# Redesigning a two-helix contact surface on a PfkB-family carbohydrate kinase

## The chemical problem

The target is a PfkB domain-containing carbohydrate kinase from Bacteroidota, a member of a family that typically transfers phosphate from ATP to sugars and related molecules. The site is chemically mixed. Greasy side chains sit beside a histidine and a tryptophan, lysines add positive charge at one edge, and strands and loops expose backbone groups that can hydrogen-bond. A binder must therefore cover nonpolar surface without leaving polar groups unsatisfied. All structures and binding effects described here are computed, and none has been measured in a laboratory.

Target sequence: MPRIVTLTLNPTVDKSTTADHIIPDQKLRCAAPRFEPGGGGINVSRALRRLGSESVAVFPAGGPTGQQLQELLAQEQIQQLPIAIAGRTRENFIVVDSSSSQQYRFGMPGTELTMAEQQQVLAALQALPEAPEFLVISGSLPPGVEPDFLAEIVRWAKQAGTKVIADTSGPALQRVLQEGVYLIKPNVGELSKMAGVEELDNLAVTEAAQQLVRDSKAEVVVVSLGPQGACVVTADTIDHIPAPAVKKRSTVGAGDSMVAGLVHGLSTGLSLPETARLGVACGSAATMNPGTELFRKPDVDRLYAWLCQTLPAQAV

Starting binder, 64 residues: SQDERDEIAQKALELILENPDDGEKVFLEILKELREEYDGSDEELKQLIKKVEFNYIAFKQSRQ

Folding the sequences together gives this model.
């Protein structure tokens, strides 16, 4: 039984292509499409595989697209626990305008997940032969799922002794924080909304994150700061992790890659500063590739080595 | 571009690391030069300065 389980409640098949000069009201000729498995937790599992960590990807899936998703994950050798649902799994479109290199992402809402299907997802988690050490909850909620369902999952995980890592936003994030989780990875915008302001500055970001820890909302808060890097906040420490300079091709998947680096570091016994450097290295490496390709392990290793040599981790 | 700003900020951090006994002085000189010589928009300059400041905080933490 792998130590890491990822949960994706709104999975997708990502269909990507290129077109020259995207112009409205015209038939656009696209390159042959590529298909990749997608959804937040699924991308974390894909990234973990590249780091050498095992995980089980748990997700609802239905229809021909759901079957395709399972086949794509099998091709990547990702362990999976699909829950069959009546609705058809969504397909997202990504089109790159090859003349400008601009990316257009068309995210679909997904199929409804009924209350009965939600309970089947929870039952599948409860039926695991062993409780995982980490549960990663990542991605949007499909129609029919209220944030309270995430609270049920978090309560189960906590009762089982599982550390919950939540990468969600909006009402879903607020609801999981009411239950209290091990780690969250908000961005500045998400923290600013929780604080009731338009934009937090760097000092106010760390103060908002510390307040979440003091209120027992999370034990670890990793604030993603985009090009700046990240801040890692616990009850006792605040660590600033700069993002290394890289030539960016796409920012898609940087967040999921960062979560994978964090989970990999934690599961392999790295300290929090070492874990945070790995997370930043994974997120930065993901931006070096086009589309939704995620990172390459050699890029992560190089960026992580640079971070460790430049800003050595302190012994705990 | 963002990539260019990221490279400028990284070179600034590397310069500070090369002069650890004078890190604050080097940092302040870098901020002065950016404010005087950076030819991007005001918003681009603001973001670059935030990155350079963030990197300096990380440098100070690595020294304990």
């Amino acid at each position: 039984m792998p130590r890491i389980v990822t949960l994706t409640l709104n999975p997708t098949v990502d269909k990507s292509t290129t077109a020259d000069h995207i112009i409205p009201d015209q038939k656009l000729r696209c390159a042959a499409p590529r298909f990749e498995p997608g959804g937040g937790g699924i991308n974390v599992s894909r990234a973990l595989r590249r780091l050498g960590s095992e995980s089980v990807a748990v997700f609802p899936a239905g229809g021909p697209t759901g079957q395709q998703l399972q086949e794509l994950l099998a091709q990547e050798q990702i362990q999976q626990l699909p829950i069959a649902i009546a609705g058809r799994t969504r397909e997202n479109f990504i089109v790159v305008d090859s003349s400008s290199s601009q990316q257009y992402r068309f995210g679909m809402p997904g199929t409804e997940l009924t209350m009965a299907e939600q309970q089947q997802v929870l039952a599948a988690l409860q039926a695991l032969p062993e409780a995982p050490e980490f549960l990663v909850i990542s991605g949007s909620l499909p129609p029919g799922v209220e944030p309270d369902f995430l609270a049920e999952i978090v309560r189960w995980a906590k009762q089982a002794g599982t550390k919950v890592i939540a990468d969600t936003s909006g009402p879903a994030l607020q609801r999981v924080l009411q239950e209290g989780v091990y780690l969250i990875k908000p961005n500045v915008g998400e923290l600013s909304k929780m604080a009731g302001v338009e934009e937090l500055d760097n000092l106010a970001v760390t103060e908002a994150a510390q307040q979440l820890v003091r209120d027992s909302k999370a034990e670890v808060v990793v604030v993603s700061l985009g090009p700046q890097g990240a801040c890692v906040v616990t009850a006792d420490t605040i660590d600033h992790i700069p993002a290394p300079a890289v030539k960016k091709r796409s920012t898609v998947g940087a967040g999921d890659s960062m979560v994978a680096g964090l989970v990999h570091g934690l599961s392999t016994g790295l300290s929090l500063p070492e874990t945070a450097r790995l997370g930043v290295a994974c997120g930065s490496a993901a931006t070096m590739n086009p589309g939704t390709e995620l990172f390459r392990k050699p890029d992560v290793d190089r960026l992580y080595a640079w971070l460790c040599q430049t800003l050595p981790a302190q012994a705990v | 571009s963002q990539d260019e700003r990221d490279e400028i900020a990284q070179k600034a951090l590397e310069l500070i690391l090369e002069n650890p006994d004078d890190g604050e002085k080097v940092f302040l000189e870098i901020l002065k030069e950016l404010r005087e010589e950076y030819d991007g928009s005001d918003e681009e300059l603001k973001q670059l300065i935030k990155k350079v400041e963030f990197n300096y905080i990380a440098f100070k933490q690595s020294r304990q």

The binder presents two helices. On helix 1, Asp3, Asp6 and Gln10 face the target's loop from Ala245 to Lys248, Gln10 also reaches target Trp306, and Leu17 lies against target Thr310. On helix 3, Lys51 meets target Pro227 and Gln228, Phe54 covers a largely nonpolar patch that includes target Leu225, Cys231 and Ile241, and Ile57, Ala58 and Gln61 surround target His240. Ser62 rests on target Leu311. This design is the first parent.

## 1. Positions 57 and 64

The first mutant carries two replacements: asparagine in place of Ile57 and leucine in place of Gln64. Together they are predicted to be strongly harmful, so the starting design remains the parent. In the parent, Ile57 on helix 3 lies against target His240, while Gln64, at the chain's end, has no steady contact. The model does not settle on a reliable placement for the mutant, so its new contacts cannot be read. Asparagine is more polar than isoleucine and may be a poorer partner for the face of the histidine, but the paired replacements leave the blame undivided.

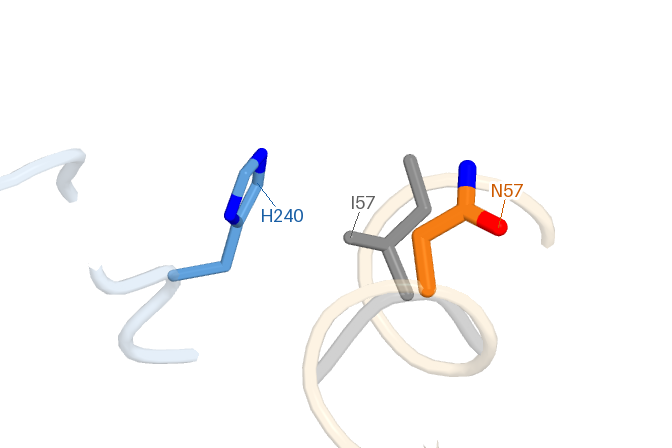
Asparagine in place of Ile57, laid onto the earlier design's pose, with target His240; the old side chain is gray, the new one orange and the target's residues blue. In every panel, a dashed line is a polar contact in that particular model; the text goes by what most predictions agree on, which may be fewer bonds.

## 2. Positions 2 and 20

Glutamate in place of Gln2 is combined with alanine in place of Pro20. This mutant comes out plainly ahead in the prediction and becomes the parent. Residue 2, near the start of helix 1, touches target Pro227 both before and after. Residue 20, in a loop, has no steady target contact in either design. The listed contacts therefore do not explain the gain. Glutamate does bring negative charge to the end of the site that holds target Lys247 and Lys248, which may help, but the effect of the loop replacement cannot be separated from it.

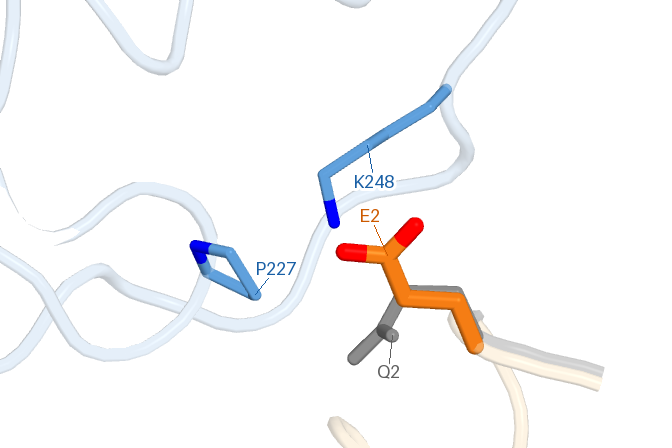
Glutamate in place of Gln2, with target Pro227 and Lys248.

## 3. Positions 3 and 10

Two helix 1 residues change here: glutamate in place of Asp3 and aspartate in place of Gln10. Predicted affinity falls sharply, and the parent is kept. Asp3 had made a salt bridge with target Lys248 and a hydrogen bond to its backbone; Glu3 instead lies against target Lys247. Asp10 keeps what Gln10 had, a hydrogen bond to the backbone of target Ala245 and contact with Ala245 and Trp306. Elsewhere, the binder's Asp6 loses its salt bridge with target Lys248, Glu2 leaves target Pro227, and Lys50 loses a salt bridge with target Glu199. The loss of charge pairing at Lys248 is a likely contributor, though neither replacement can be held responsible alone.

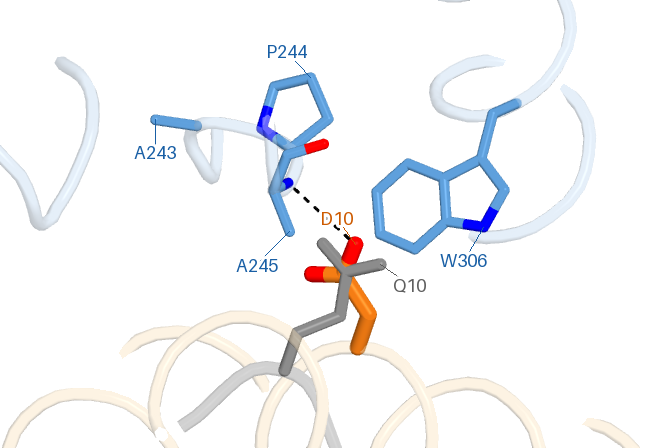
Aspartate in place of Gln10, with target Ala243, Pro244, Ala245 and Trp306.

## 4. Positions 51 and 61

On helix 3, leucine in place of Lys51 is paired with lysine in place of Gln61. The pair is predicted to destabilize the complex severely, and the parent carries on unchanged. Lys51 had hydrogen-bonded to the backbone of target Pro227 while lying against Pro227 and Gln228. Gln61 had hydrogen-bonded to the backbone of target Ile238 and His240, and to the His240 side chain. No dependable pose emerges for the mutant, so the fate of these contacts is unknown. One probable cost is that leucine's side chain cannot form the hydrogen bond that Lys51 made; the share due to Lys61 remains open.

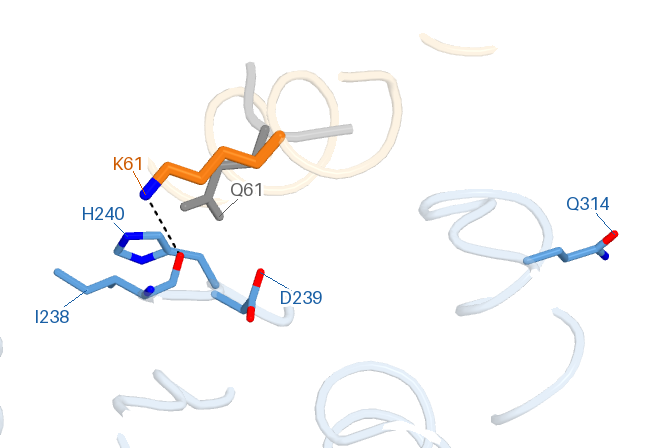
Lysine in place of Gln61, with target Ile238, Asp239, His240 and Gln314.

## 5. Position 17

The next mutant has a single replacement, alanine in place of Leu17 on helix 1. Computed binding goes up by a large margin, and this design becomes the parent. Residue 17 itself changes little at the interface: leucine made only slight contact with target Thr310, and so does alanine. The difference appears one helical turn earlier, where the binder's Leu13 now contacts target Pro242, Trp306 and Thr310. The gain comes despite losses at Glu2, Asp3 and Lys50, including Asp3's hydrogen bond to the backbone of target Lys248. A reasonable inference is that the smaller side chain lets Leu13 settle against the target.

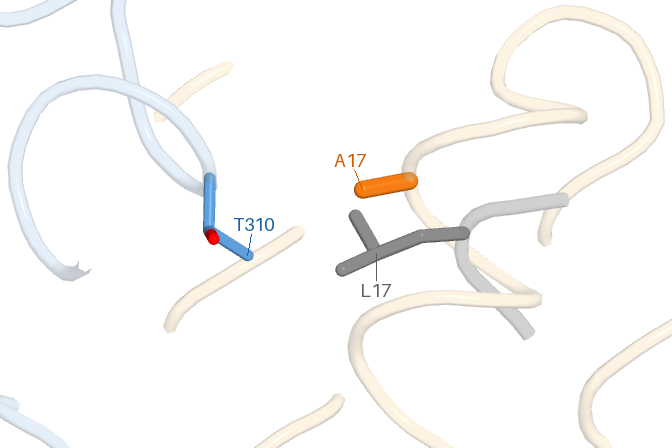
Alanine in place of Leu17, with target Thr310.

## 6. Position 17 again

Glutamate in place of Ala17 is predicted to be strongly harmful, and the alanine-bearing parent stays. Glu17 makes fuller contact with target Thr310 than Ala17 did. The binder's Phe54 also gains contact with target Pro242, and Ala58 with target Leu311. No lost contact accounts for the result. Glutamate is both larger than alanine and charged, and either property may be unwelcome here.

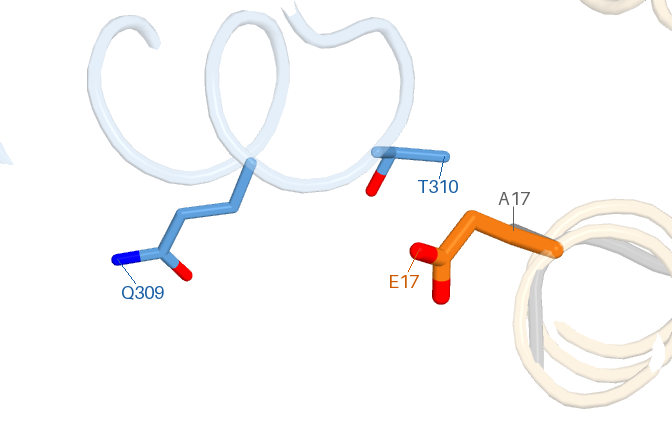
Glutamate in place of Ala17, with target Gln309 and Thr310.

## 7. Position 58

With tyrosine in place of Ala58 on helix 3, the mutant falls far behind in the prediction, leaving the parent as it was. Ala58 had nestled against target His240 and Pro242. Tyr58 spreads over target Ile241, Pro242 and Thr310, and hydrogen-bonds to the backbone of Leu307. The binder's Ala17 and Phe59 also reach target Leu311. In exchange, Leu13 loses target Pro242, Glu14 loses its packing against target Trp306, and Gln61 loses its hydrogen bond to the backbone of target Ile238. Tyrosine's bulk probably disturbs these neighbors, at a cost its own new contacts do not repay.

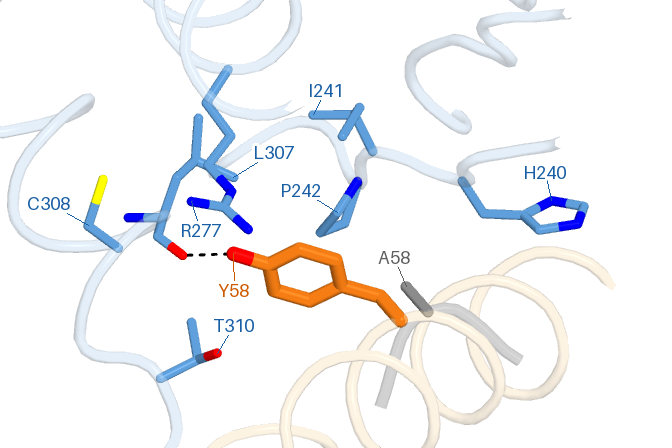
Tyrosine in place of Ala58, with target His240, Ile241, Pro242, Arg277, Leu307, Cys308 and Thr310.

## 8. Positions 2 and 62

This mutant joins phenylalanine in place of Glu2 to glycine in place of Ser62. It is predicted to weaken binding greatly, and the parent is retained. Glu2 had only a slight contact with target Pro227, and Phe2 has no steady one. Ser62, near the end of helix 3, had rested on target Leu311; Gly62 merely grazes Pro312 and Ala313. The binder's Lys51 also loses its packing on target Pro227. Glycine has no side chain to cover Leu311, which may matter, but the two replacements are not tested apart.

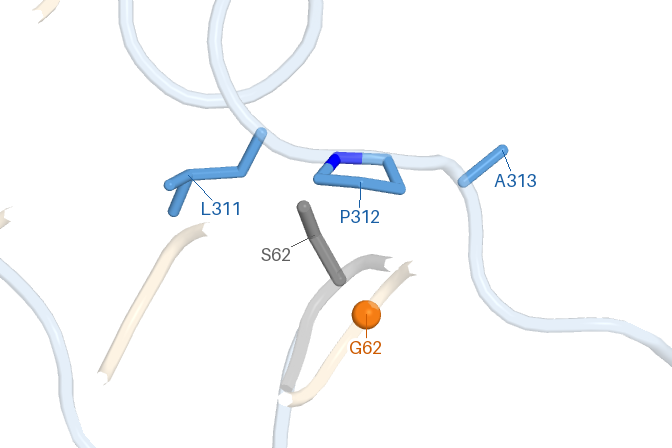
Glycine in place of Ser62, with target Leu311, Pro312 and Ala313.

## 9. Positions 17 and 57

Leucine in place of Ala17 restores the starting residue there, and lysine in place of Ile57 accompanies it. The combination is predicted to be strongly harmful; the parent does not change. Before the replacements, Ala17 touched target Thr310 lightly and Ile57 lay against target His240. The mutant's pose is too uncertain to show what replaces those contacts. Lysine puts a positive charge where a nonpolar side chain had met the histidine, a plausible penalty, but the return of leucine may contribute too.

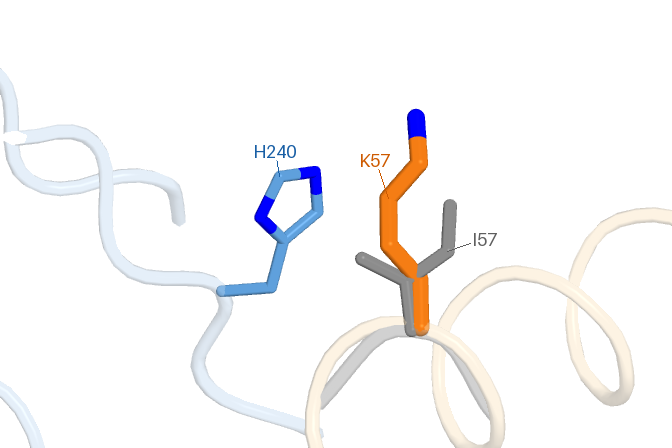
Lysine in place of Ile57, laid onto the earlier design's pose, with target His240.

## 10. Position 6

Tyrosine in place of Asp6 on helix 1 sends predicted affinity down steeply, and the parent holds. Asp6 had touched target Ala245 and formed a salt bridge with target Lys248. Tyr6 keeps Ala245 and adds Pro227, but it has no negative charge to pair with the lysine. The binder's Lys51 gains hydrogen bonds to the backbone of target Gln228 and Ala243 and packs on Gln228, while losing its packing on Pro227; Leu13 loses target Pro242. The missing salt bridge is the simplest explanation, though the shift at Leu13 may also count.

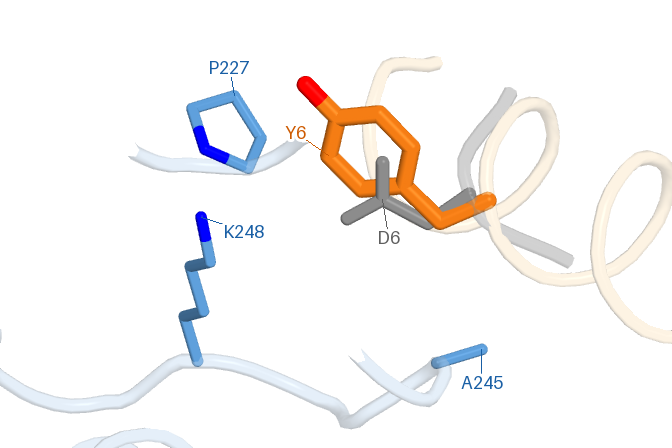
Tyrosine in place of Asp6, with target Pro227, Ala245 and Lys248.

## 11. Position 3

Tryptophan in place of Asp3 is predicted to be essentially harmless, neither better nor worse than the parent, which is kept. In this parent, Asp3 only grazes target Val246, Lys247 and Lys248. Trp3 makes broader contact with Ala245, Val246 and Lys247. Meanwhile the salt bridge to target Lys248 passes from the binder's Asp6 to its Glu2. That exchange may explain the balance, since an acidic side chain still pairs with the lysine.

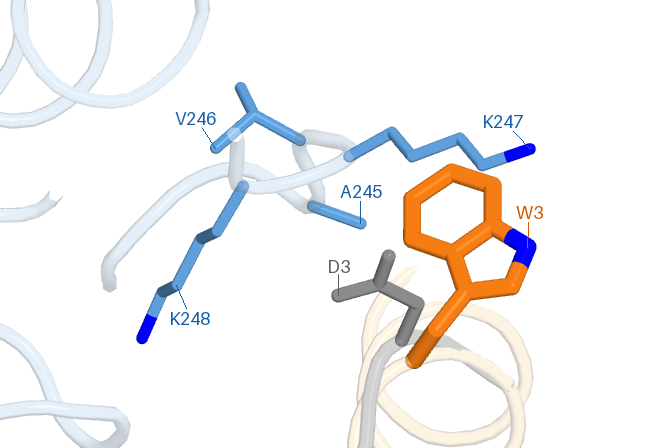
Tryptophan in place of Asp3, with target Ala245, Val246, Lys247 and Lys248.

## 12. Position 62

Aspartate in place of Ser62 is predicted to destabilize the complex strongly, so the parent remains. On paper the residue gains: Asp62 still lies against target Leu311, forms a salt bridge with target Arg277, and its backbone hydrogen-bonds to target Gln314. The only listed loss is contact between the binder's Phe54 and target Cys231. These contacts do not explain so large a decline. Placing a charge beside nonpolar Leu311 may carry a cost that the salt bridge does not recover.

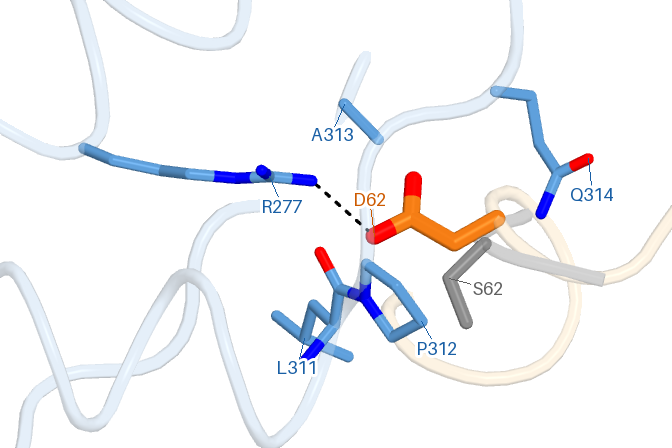
Aspartate in place of Ser62, with target Arg277, Leu311, Pro312, Ala313 and Gln314.

## 13. Position 62 again

Phenylalanine in place of Ser62 also comes out far behind in the prediction, and the parent is unchanged. Phe62 keeps target Leu311 and adds Ile241 and Pro273, so it covers more nonpolar surface than serine did. No contact is listed as lost, and the contacts leave the outcome unexplained. The much larger side chain may simply fit poorly.

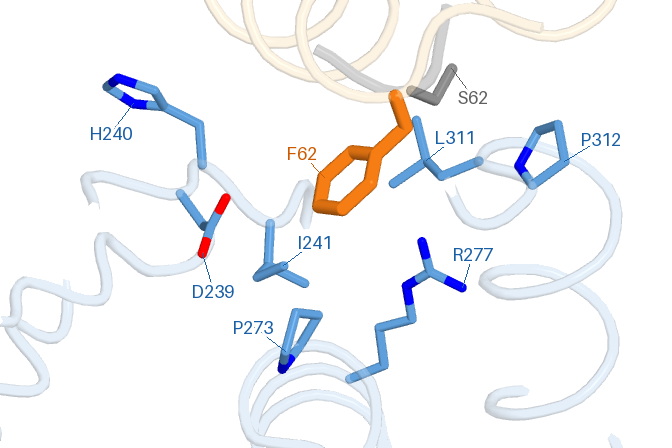
Phenylalanine in place of Ser62, with target Asp239, His240, Ile241, Pro273, Arg277, Leu311 and Pro312.

## 14. Position 14

Arginine in place of Glu14 on helix 1 is predicted to be strongly harmful, and the parent stands. Glu14 had hydrogen-bonded to target Trp306 and packed against it. Arg14 scarcely meets that tryptophan, and the binder's new contact between Phe54 and target Pro242 does not compensate. Losing the hydrogen bond and most of the packing is the likely cause.

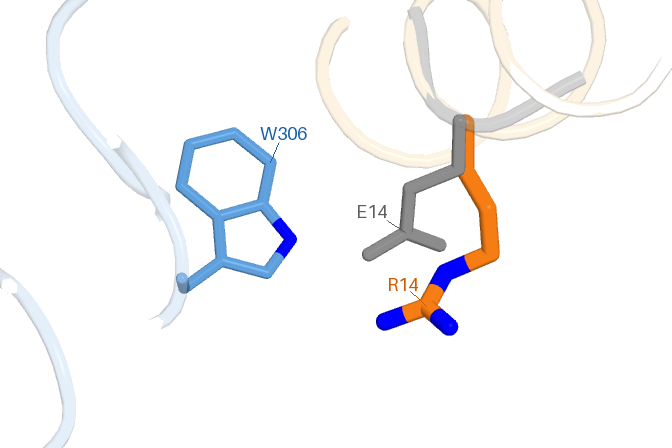
Arginine in place of Glu14, with target Trp306.

## The resulting design

The best design overall is the parent established by alanine in place of Leu17. It differs from the starting binder at three positions, Glu2, Ala17 and Ala20, and is predicted to bind far better than the start, with a confidently modelled interface.

Final binder sequence: SEDERDEIAQKALELIAENADDGEKVFLEILKELREEYDGSDEELKQLIKKVEFNYIAFKQSRQ

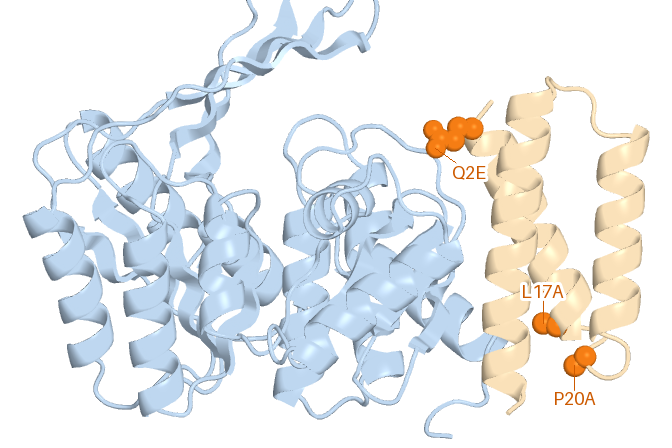
The whole final complex, with the target in pale blue, the binder in pale orange, and the side chains that differ from the start shown as orange spheres.

## What this target wants from a binder

The predictions favor a helix 1 that places acidic side chains near target Lys248. Asp6 fills that role in the final design, and the harmless tryptophan at position 3 suggests that Glu2 can take it over. Further along, Leu13 supplies nonpolar contact with target Pro242, Trp306 and Thr310, and Glu14 suits Trp306 far better than arginine does. Position 17 is best kept small: alanine clearly outperforms leucine in the prediction, and glutamate is harmful there.

On helix 3, Phe54 covers the greasy patch, though no replacement tests it. Ala58 favors a small side chain over tyrosine. Ile57 appears to need a nonpolar one against target His240, and Lys51 and Gln61 appear to need their hydrogen-bonding groups, but the evidence at these three positions comes only from paired replacements. Ser62 is best left as it is, since aspartate and phenylalanine both fail in the prediction, and glycine does so in a pair.

The broader caution is that added contact is not the same as added predicted affinity. Tyrosine at 58 and aspartate or phenylalanine at 62 all reach more of the target and still fare much worse. The predictions favor small residues where the helices sit close to the target, and polar or charged ones where they have a definite partner.